An arginine on a loop of human RNA-binding protein 26 (RBM26) stands out in the site addressed by this antibody Fv. In the starting design, tyrosines of the heavy chain lie against it, and acidic side chains from both the heavy and light chains pair with its charge. All structures and binding effects described here come from computation, not from measurement in a laboratory.

Target sequence: TKLELRKVPPELNNISKLNEHFSRFGTLVNLQVAYNGDPEGALIQFATYEEAKKAISSTEAVLNNRFIKVYWHRE

Starting design: VH: QVQLQESGAGLVKPSETLSLTCGVAGGSFSHYYWSWIRQPPGKGLEWIGEIWHSGSNNYNPSLKSRVTISVDTSKSQFSLKLSSVTAADTAVYYCARSPYYSHTDTGWFDYWGQGTLVTVSS VL: DIQMTQSPSILSASVGDRVTITCRASQSIDSWLAWYQQKPGKAPTLVIYDASSLESGVPSRFSGTESGTEFTLTISSLQPDDFATYYCQQDDDRPLTFGQGTKLEIK

Numbering runs sequentially along each chain, and antibody residues are marked heavy or light.

Heavy Trp52, in CDR-H2, rests against target Thr59. What follows from changing Trp52 to Tyr?

Computed binding goes up, and this mutant becomes the parent sequence, the one on which further substitutions are made and judged. The tyrosine hydrogen-bonds to the backbone of target Thr59. Heavy His31 also gains contact with that threonine, and light Trp32 hydrogen-bonds to target Tyr71. A smaller ring tipped with a hydroxyl probably suits the loop backbone.

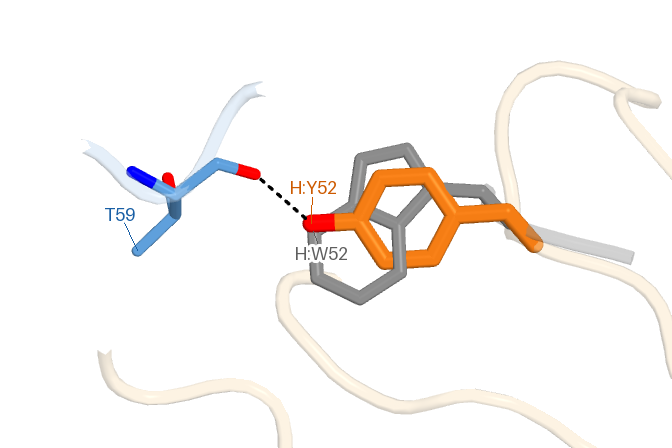
Heavy Trp52 to Tyr beside target Thr59, with the old side chain gray, the new one orange and the target blue. Dashes in these pictures mark polar contacts in a single prediction; the text follows the consensus of the predictions, so the two can differ.

Light Asp93, in CDR-L3, only grazes target Lys7 and Phe67. How does a charge reversal, Asp93 to Arg, fare?

It is expected to help slightly, and it is kept. The arginine forms a salt bridge with target Glu40 but also sits near the target's positive Lys7, which may offset part of the gain. Other contacts shift: the backbone of heavy Thr106 now hydrogen-bonds to target Arg66, the loop arginine, while heavy His31 loses its hydrogen bond to target Thr59.

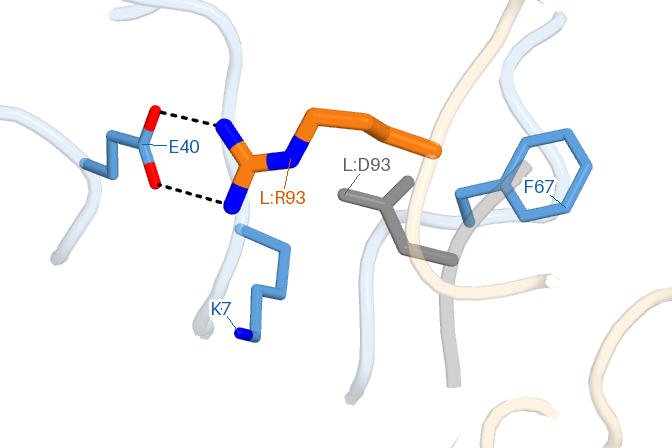
Light Asp93 to Arg, with target Lys7, Glu40 and Phe67.

Heavy Thr106, in CDR-H3, meets target Arg66 through that backbone hydrogen bond. What is the effect of Thr106 to Asp?

Computed binding goes down sharply, so threonine stays. The mutant cannot be placed reliably on the target. An acid beside an arginine looks attractive, but the antibody already has heavy Glu50 and Asp105 nearby, and another negative charge may unsettle the loop.

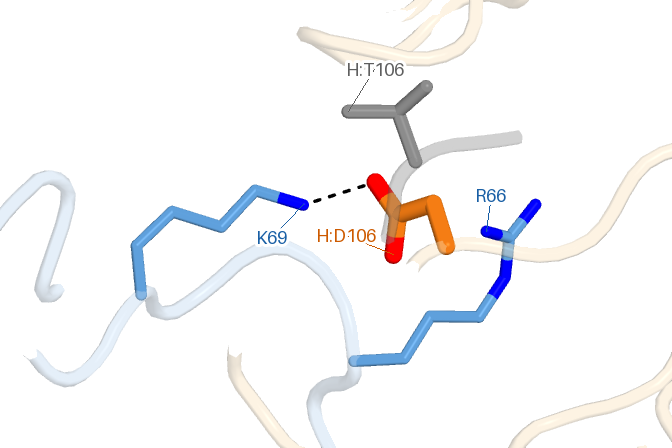
Heavy Thr106 to Asp, with target Arg66 and Lys69.

Light Asp30, in CDR-L1, forms a salt bridge with target Lys7. What does Asp30 to Tyr do?

The substitution is predicted to be strongly deleterious and is dropped. No dependable arrangement of the complex emerges. A neutral ring cannot replace the charge pairing, which is a likely cause, though its bulk could also matter.

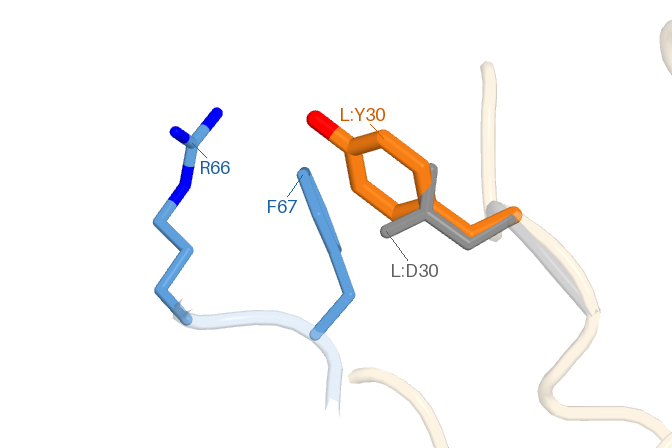
Light Asp30 to Tyr, with target Arg66 and Phe67 and the parent antibody overlaid on the mutant's pose.

Heavy Tyr100, in CDR-H3, lies against target Ala61 and Arg66. Does Tyr100 to Gln help or hurt?

It is expected to hurt, and the parent sequence stands. Glutamine hydrogen-bonds to the backbone of target Thr59, but heavy Tyr52 loses its own bond there, and the ring's packing is gone. A flat aromatic face seems more useful against the target's alanine and arginine than a flexible polar side chain.

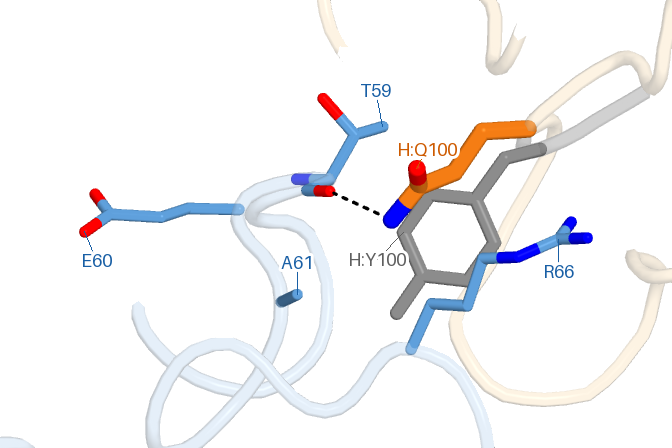
Heavy Tyr100 to Gln, with target Thr59, Glu60, Ala61 and Arg66.

At the same heavy position, against target Ala61 and Arg66, what about Tyr100 to Phe?

This mutant is superior by the score and becomes the parent sequence. Phenylalanine keeps the packing on both target residues. Taken with the glutamine result, this suggests that the ring is what counts. The contacts do not show why losing the hydroxyl is favored, though it may be costly to bury without a partner.

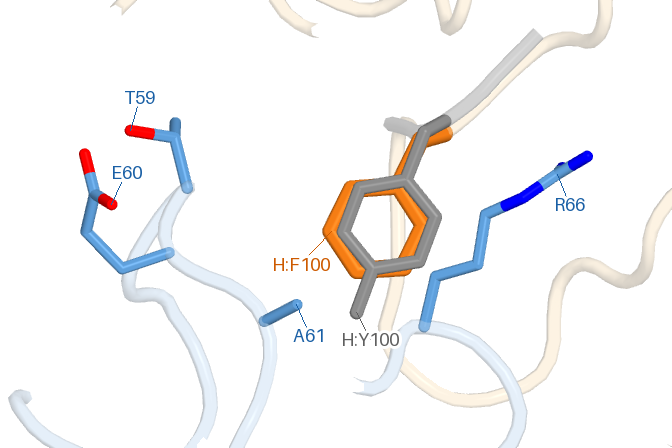
Heavy Tyr100 to Phe, with target Thr59, Glu60, Ala61 and Arg66.

Heavy Glu50, in CDR-H2, presses against target Arg66 and forms a salt bridge with it. How does Glu50 to Met compare?

It is predicted to diminish binding greatly, so glutamate is retained. The modelled complex is too uncertain to read. Methionine has a similar reach but no charge, which suggests that the arginine needs a carboxylate here.

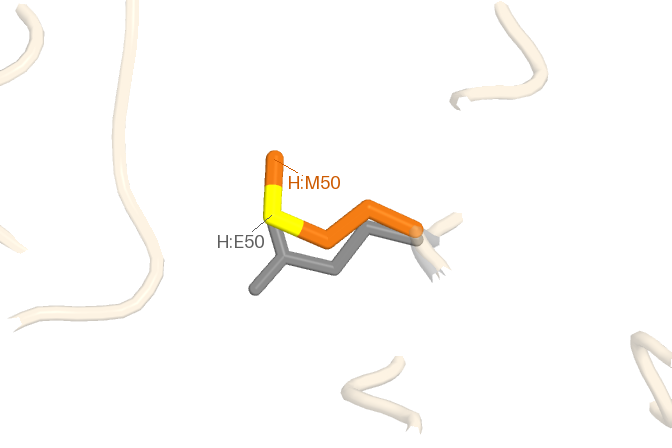
Heavy Glu50 to Met, with the parent antibody overlaid on the mutant's pose.

In the current parent sequence, heavy Thr106 just brushes target Arg66 and Lys69. What comes of Thr106 to Leu?

By the score the mutant is far inferior, and it is set aside. It yields no trustworthy placement, and such faint contacts do not explain so large a loss. Leucine may alter the shape of CDR-H3, or the hydroxyl may be missed.

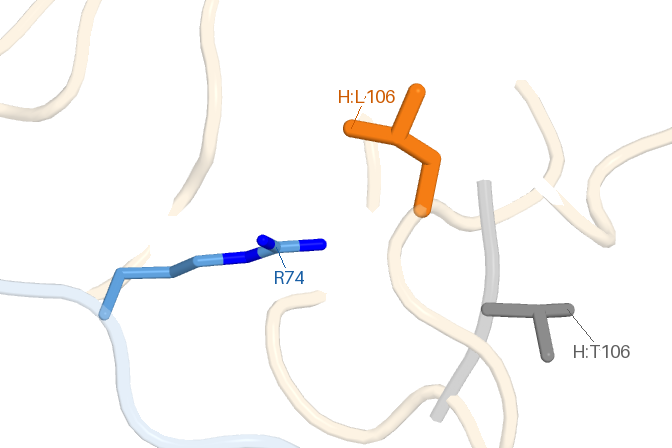
Heavy Thr106 to Leu, with target Arg74 and the parent antibody superimposed.

Light Asp92, in CDR-L3, lies against target Lys7 and pairs with its charge. What results from Asp92 to Asn?

The substitution is expected to hurt badly, and aspartate remains. The antibody no longer settles into a clear position on the target. Asparagine has nearly the same size and shape, so the missing negative charge is the most likely cause.

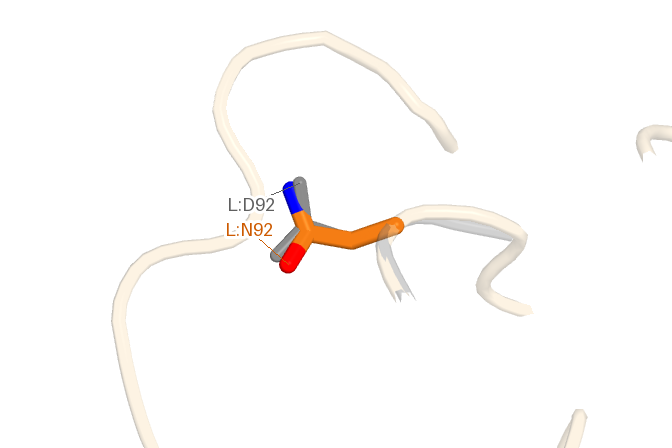
Light Asp92 to Asn, with the parent antibody overlaid on the mutant's pose.

In CDR-H3, heavy Ser98, Asp105 and Gly107 all make marginal contact with target Arg66. Asp105 also skims target Lys69, and Gly107 target Phe67. What happens with Ser98 to Trp, Asp105 to Trp and Gly107 to Arg together?

Computed binding goes far down, and none is kept. There is no credible structure to inspect. The large side chains may crowd the loop, and a new arginine may be repelled by this basic patch, but no single substitution can be blamed.

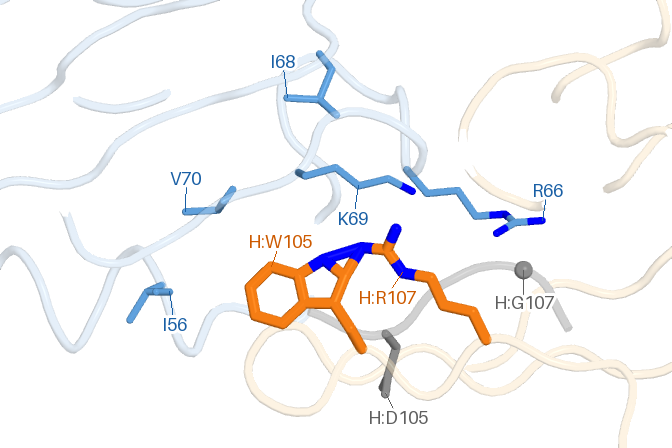
Heavy Gly107 to Arg and Asp105 to Trp, with target Ile56, Arg66, Ile68, Lys69 and Val70 and the parent antibody superimposed.

Heavy His103, in CDR-H3, hydrogen-bonds to the backbone of target Ser58 and rests on target Val70, with which it also shares a main-chain hydrogen bond. In CDR-L3, light Asp92 pairs with target Lys7, and light Arg93 sits near that lysine while pairing with target Glu40. How does a mutant combining heavy His103 to Ala, light Asp92 to Gln and light Arg93 to Tyr perform?

The combination is predicted to be highly deleterious, leaving the parent sequence unchanged. How this mutant would sit on the target is unresolved. It removes a ring and the charges behind both salt bridges. The earlier asparagine result suggests that neutralizing light Asp92 could be enough, but the effects cannot be separated here.

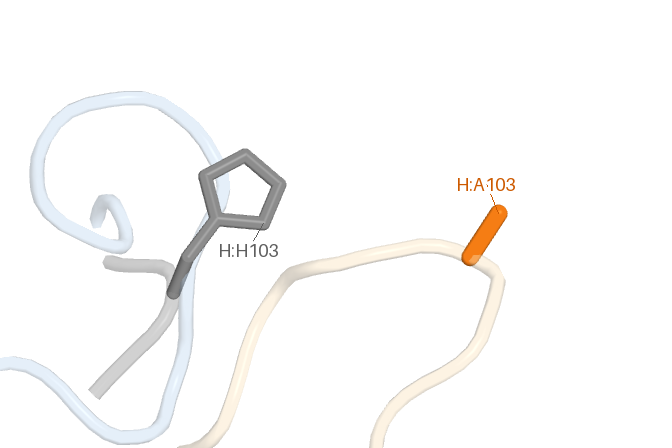
Heavy His103 to Ala, with the parent antibody overlaid on the mutant's pose.

Heavy Asn57, in CDR-H2, scarcely reaches target Asn64, while heavy His103 still meets target Ser58 and Val70. Light Arg94, in CDR-L3, hydrogen-bonds to the backbone of target Asn64 and lies along target Asn65 and Phe67. What is the joint effect of heavy Asn57 to Thr, heavy His103 to Tyr and light Arg94 to Tyr?

Together they are predicted to boost binding greatly, and all three enter the parent sequence. Heavy Thr57 hydrogen-bonds through its backbone to target Asn64. Heavy Tyr103 nestles among target Ile56, Ser58, Glu60, Val62 and Val70, hydrogen-bonding to the backbone of Glu60 and, through its own backbone, to target Lys69. Light Tyr94 keeps the arginine's packing but not its hydrogen bond. Elsewhere, heavy Thr106 and light Asp91 come to rest against target Phe67. The broader fit of heavy Tyr103 in a partly hydrophobic patch is a plausible contributor, although no mutant isolates it.

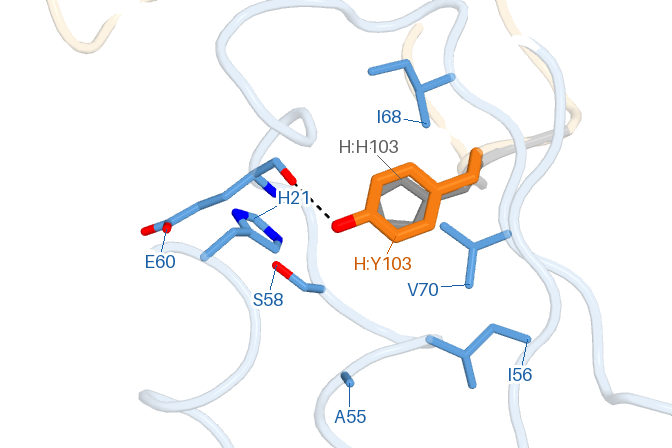
Heavy His103 to Tyr, with target His21, Ala55, Ile56, Ser58, Glu60, Ile68 and Val70.

Heavy Thr106 now hydrogen-bonds to target Arg66 and leans on target Phe67. Where does Thr106 to Tyr leave the design?

It is predicted to be roughly neutral, so the parent sequence keeps threonine. Tyrosine makes only glancing contact with target Arg66. Heavy Tyr103 gains a hydrogen bond to target His21, but heavy Ser98 loses one to target Arg66, and light Asp30 loses its salt bridge with target Lys7. Gains and losses may about cancel. Bulk alone seems not to explain the aspartate and leucine results, though those mutants had different parent sequences.

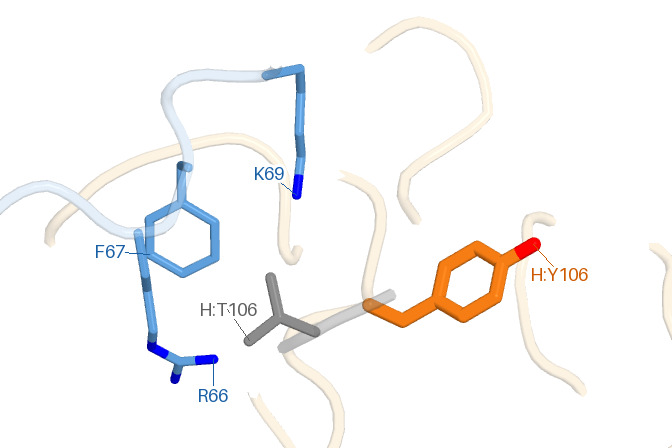
Heavy Thr106 to Tyr, with target Arg66, Phe67 and Lys69.

Light Asp91, in CDR-L3, pairs with target Arg66 in the starting design, but in the current parent sequence it lies against target Phe67. What does Asp91 to Tyr bring?

Computed binding goes up, and the substitution is kept. Tyrosine touches the same phenylalanine, with no other change in contacts. An aromatic ring is probably a better neighbor for that nonpolar side chain than a carboxylate without a salt bridge.

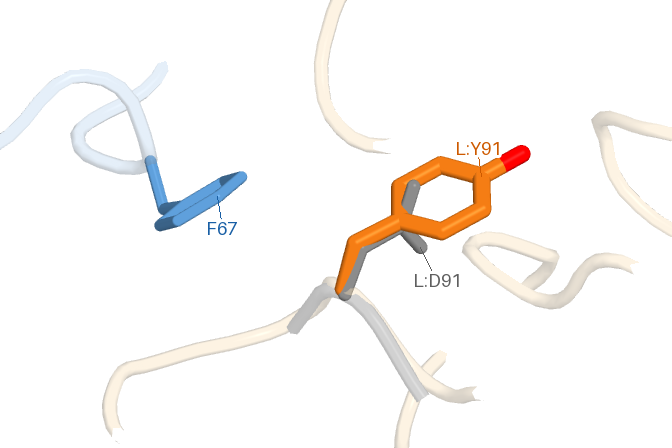
Light Asp91 to Tyr, with target Phe67.

This last mutant is the best of the series, far superior to the starting design by the score, and its interface is predicted with confidence. Its heavy chain carries Trp52 to Tyr, Asn57 to Thr, Tyr100 to Phe and His103 to Tyr. Its light chain carries Asp91 to Tyr, Asp93 to Arg and Arg94 to Tyr.

Final design: VH: QVQLQESGAGLVKPSETLSLTCGVAGGSFSHYYWSWIRQPPGKGLEWIGEIYHSGSTNYNPSLKSRVTISVDTSKSQFSLKLSSVTAADTAVYYCARSPFYSYTDTGWFDYWGQGTLVTVSS VL: DIQMTQSPSILSASVGDRVTITCRASQSIDSWLAWYQQKPGKAPTLVIYDASSLESGVPSRFSGTESGTEFTLTISSLQPDDFATYYCQQYDRYPLTFGQGTKLEIK

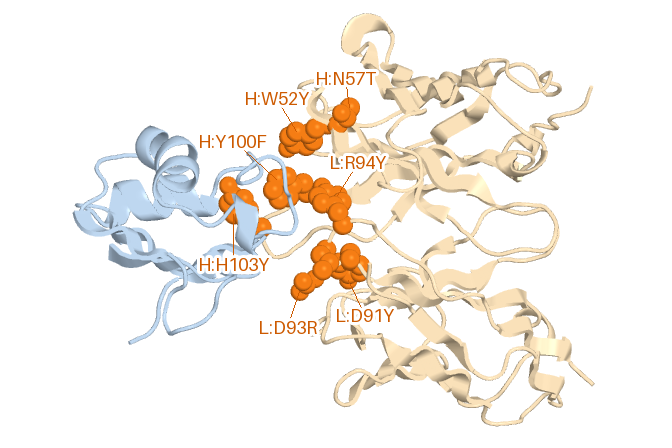
The whole final complex, with the target pale blue, the antibody pale orange and the side chains that differ from the start as orange spheres.

The predictions favor a binder that answers this target's positive charges with well-placed acids: heavy Glu50 for target Arg66, and light Asp30 and Asp92 for target Lys7. Light Arg93, facing target Glu40, adds a little. Around those pairs they favor aromatic rings, with heavy Phe100 against target Ala61 and Arg66, heavy Tyr52 bonding to the backbone of target Thr59, and light Tyr91 on target Phe67. Heavy Tyr103, among target Ile56, Val62 and Val70, is favored as part of a set with heavy Thr57 and light Tyr94. At heavy position 106, threonine and tyrosine do about equally well, while aspartate and leucine are disfavored. The predictions also argue against neutralizing the acids that pair with the target, trading the ring at heavy position 100 for a flexible polar side chain, or loading heavy positions 98, 105 and 107 with bulky residues all at once.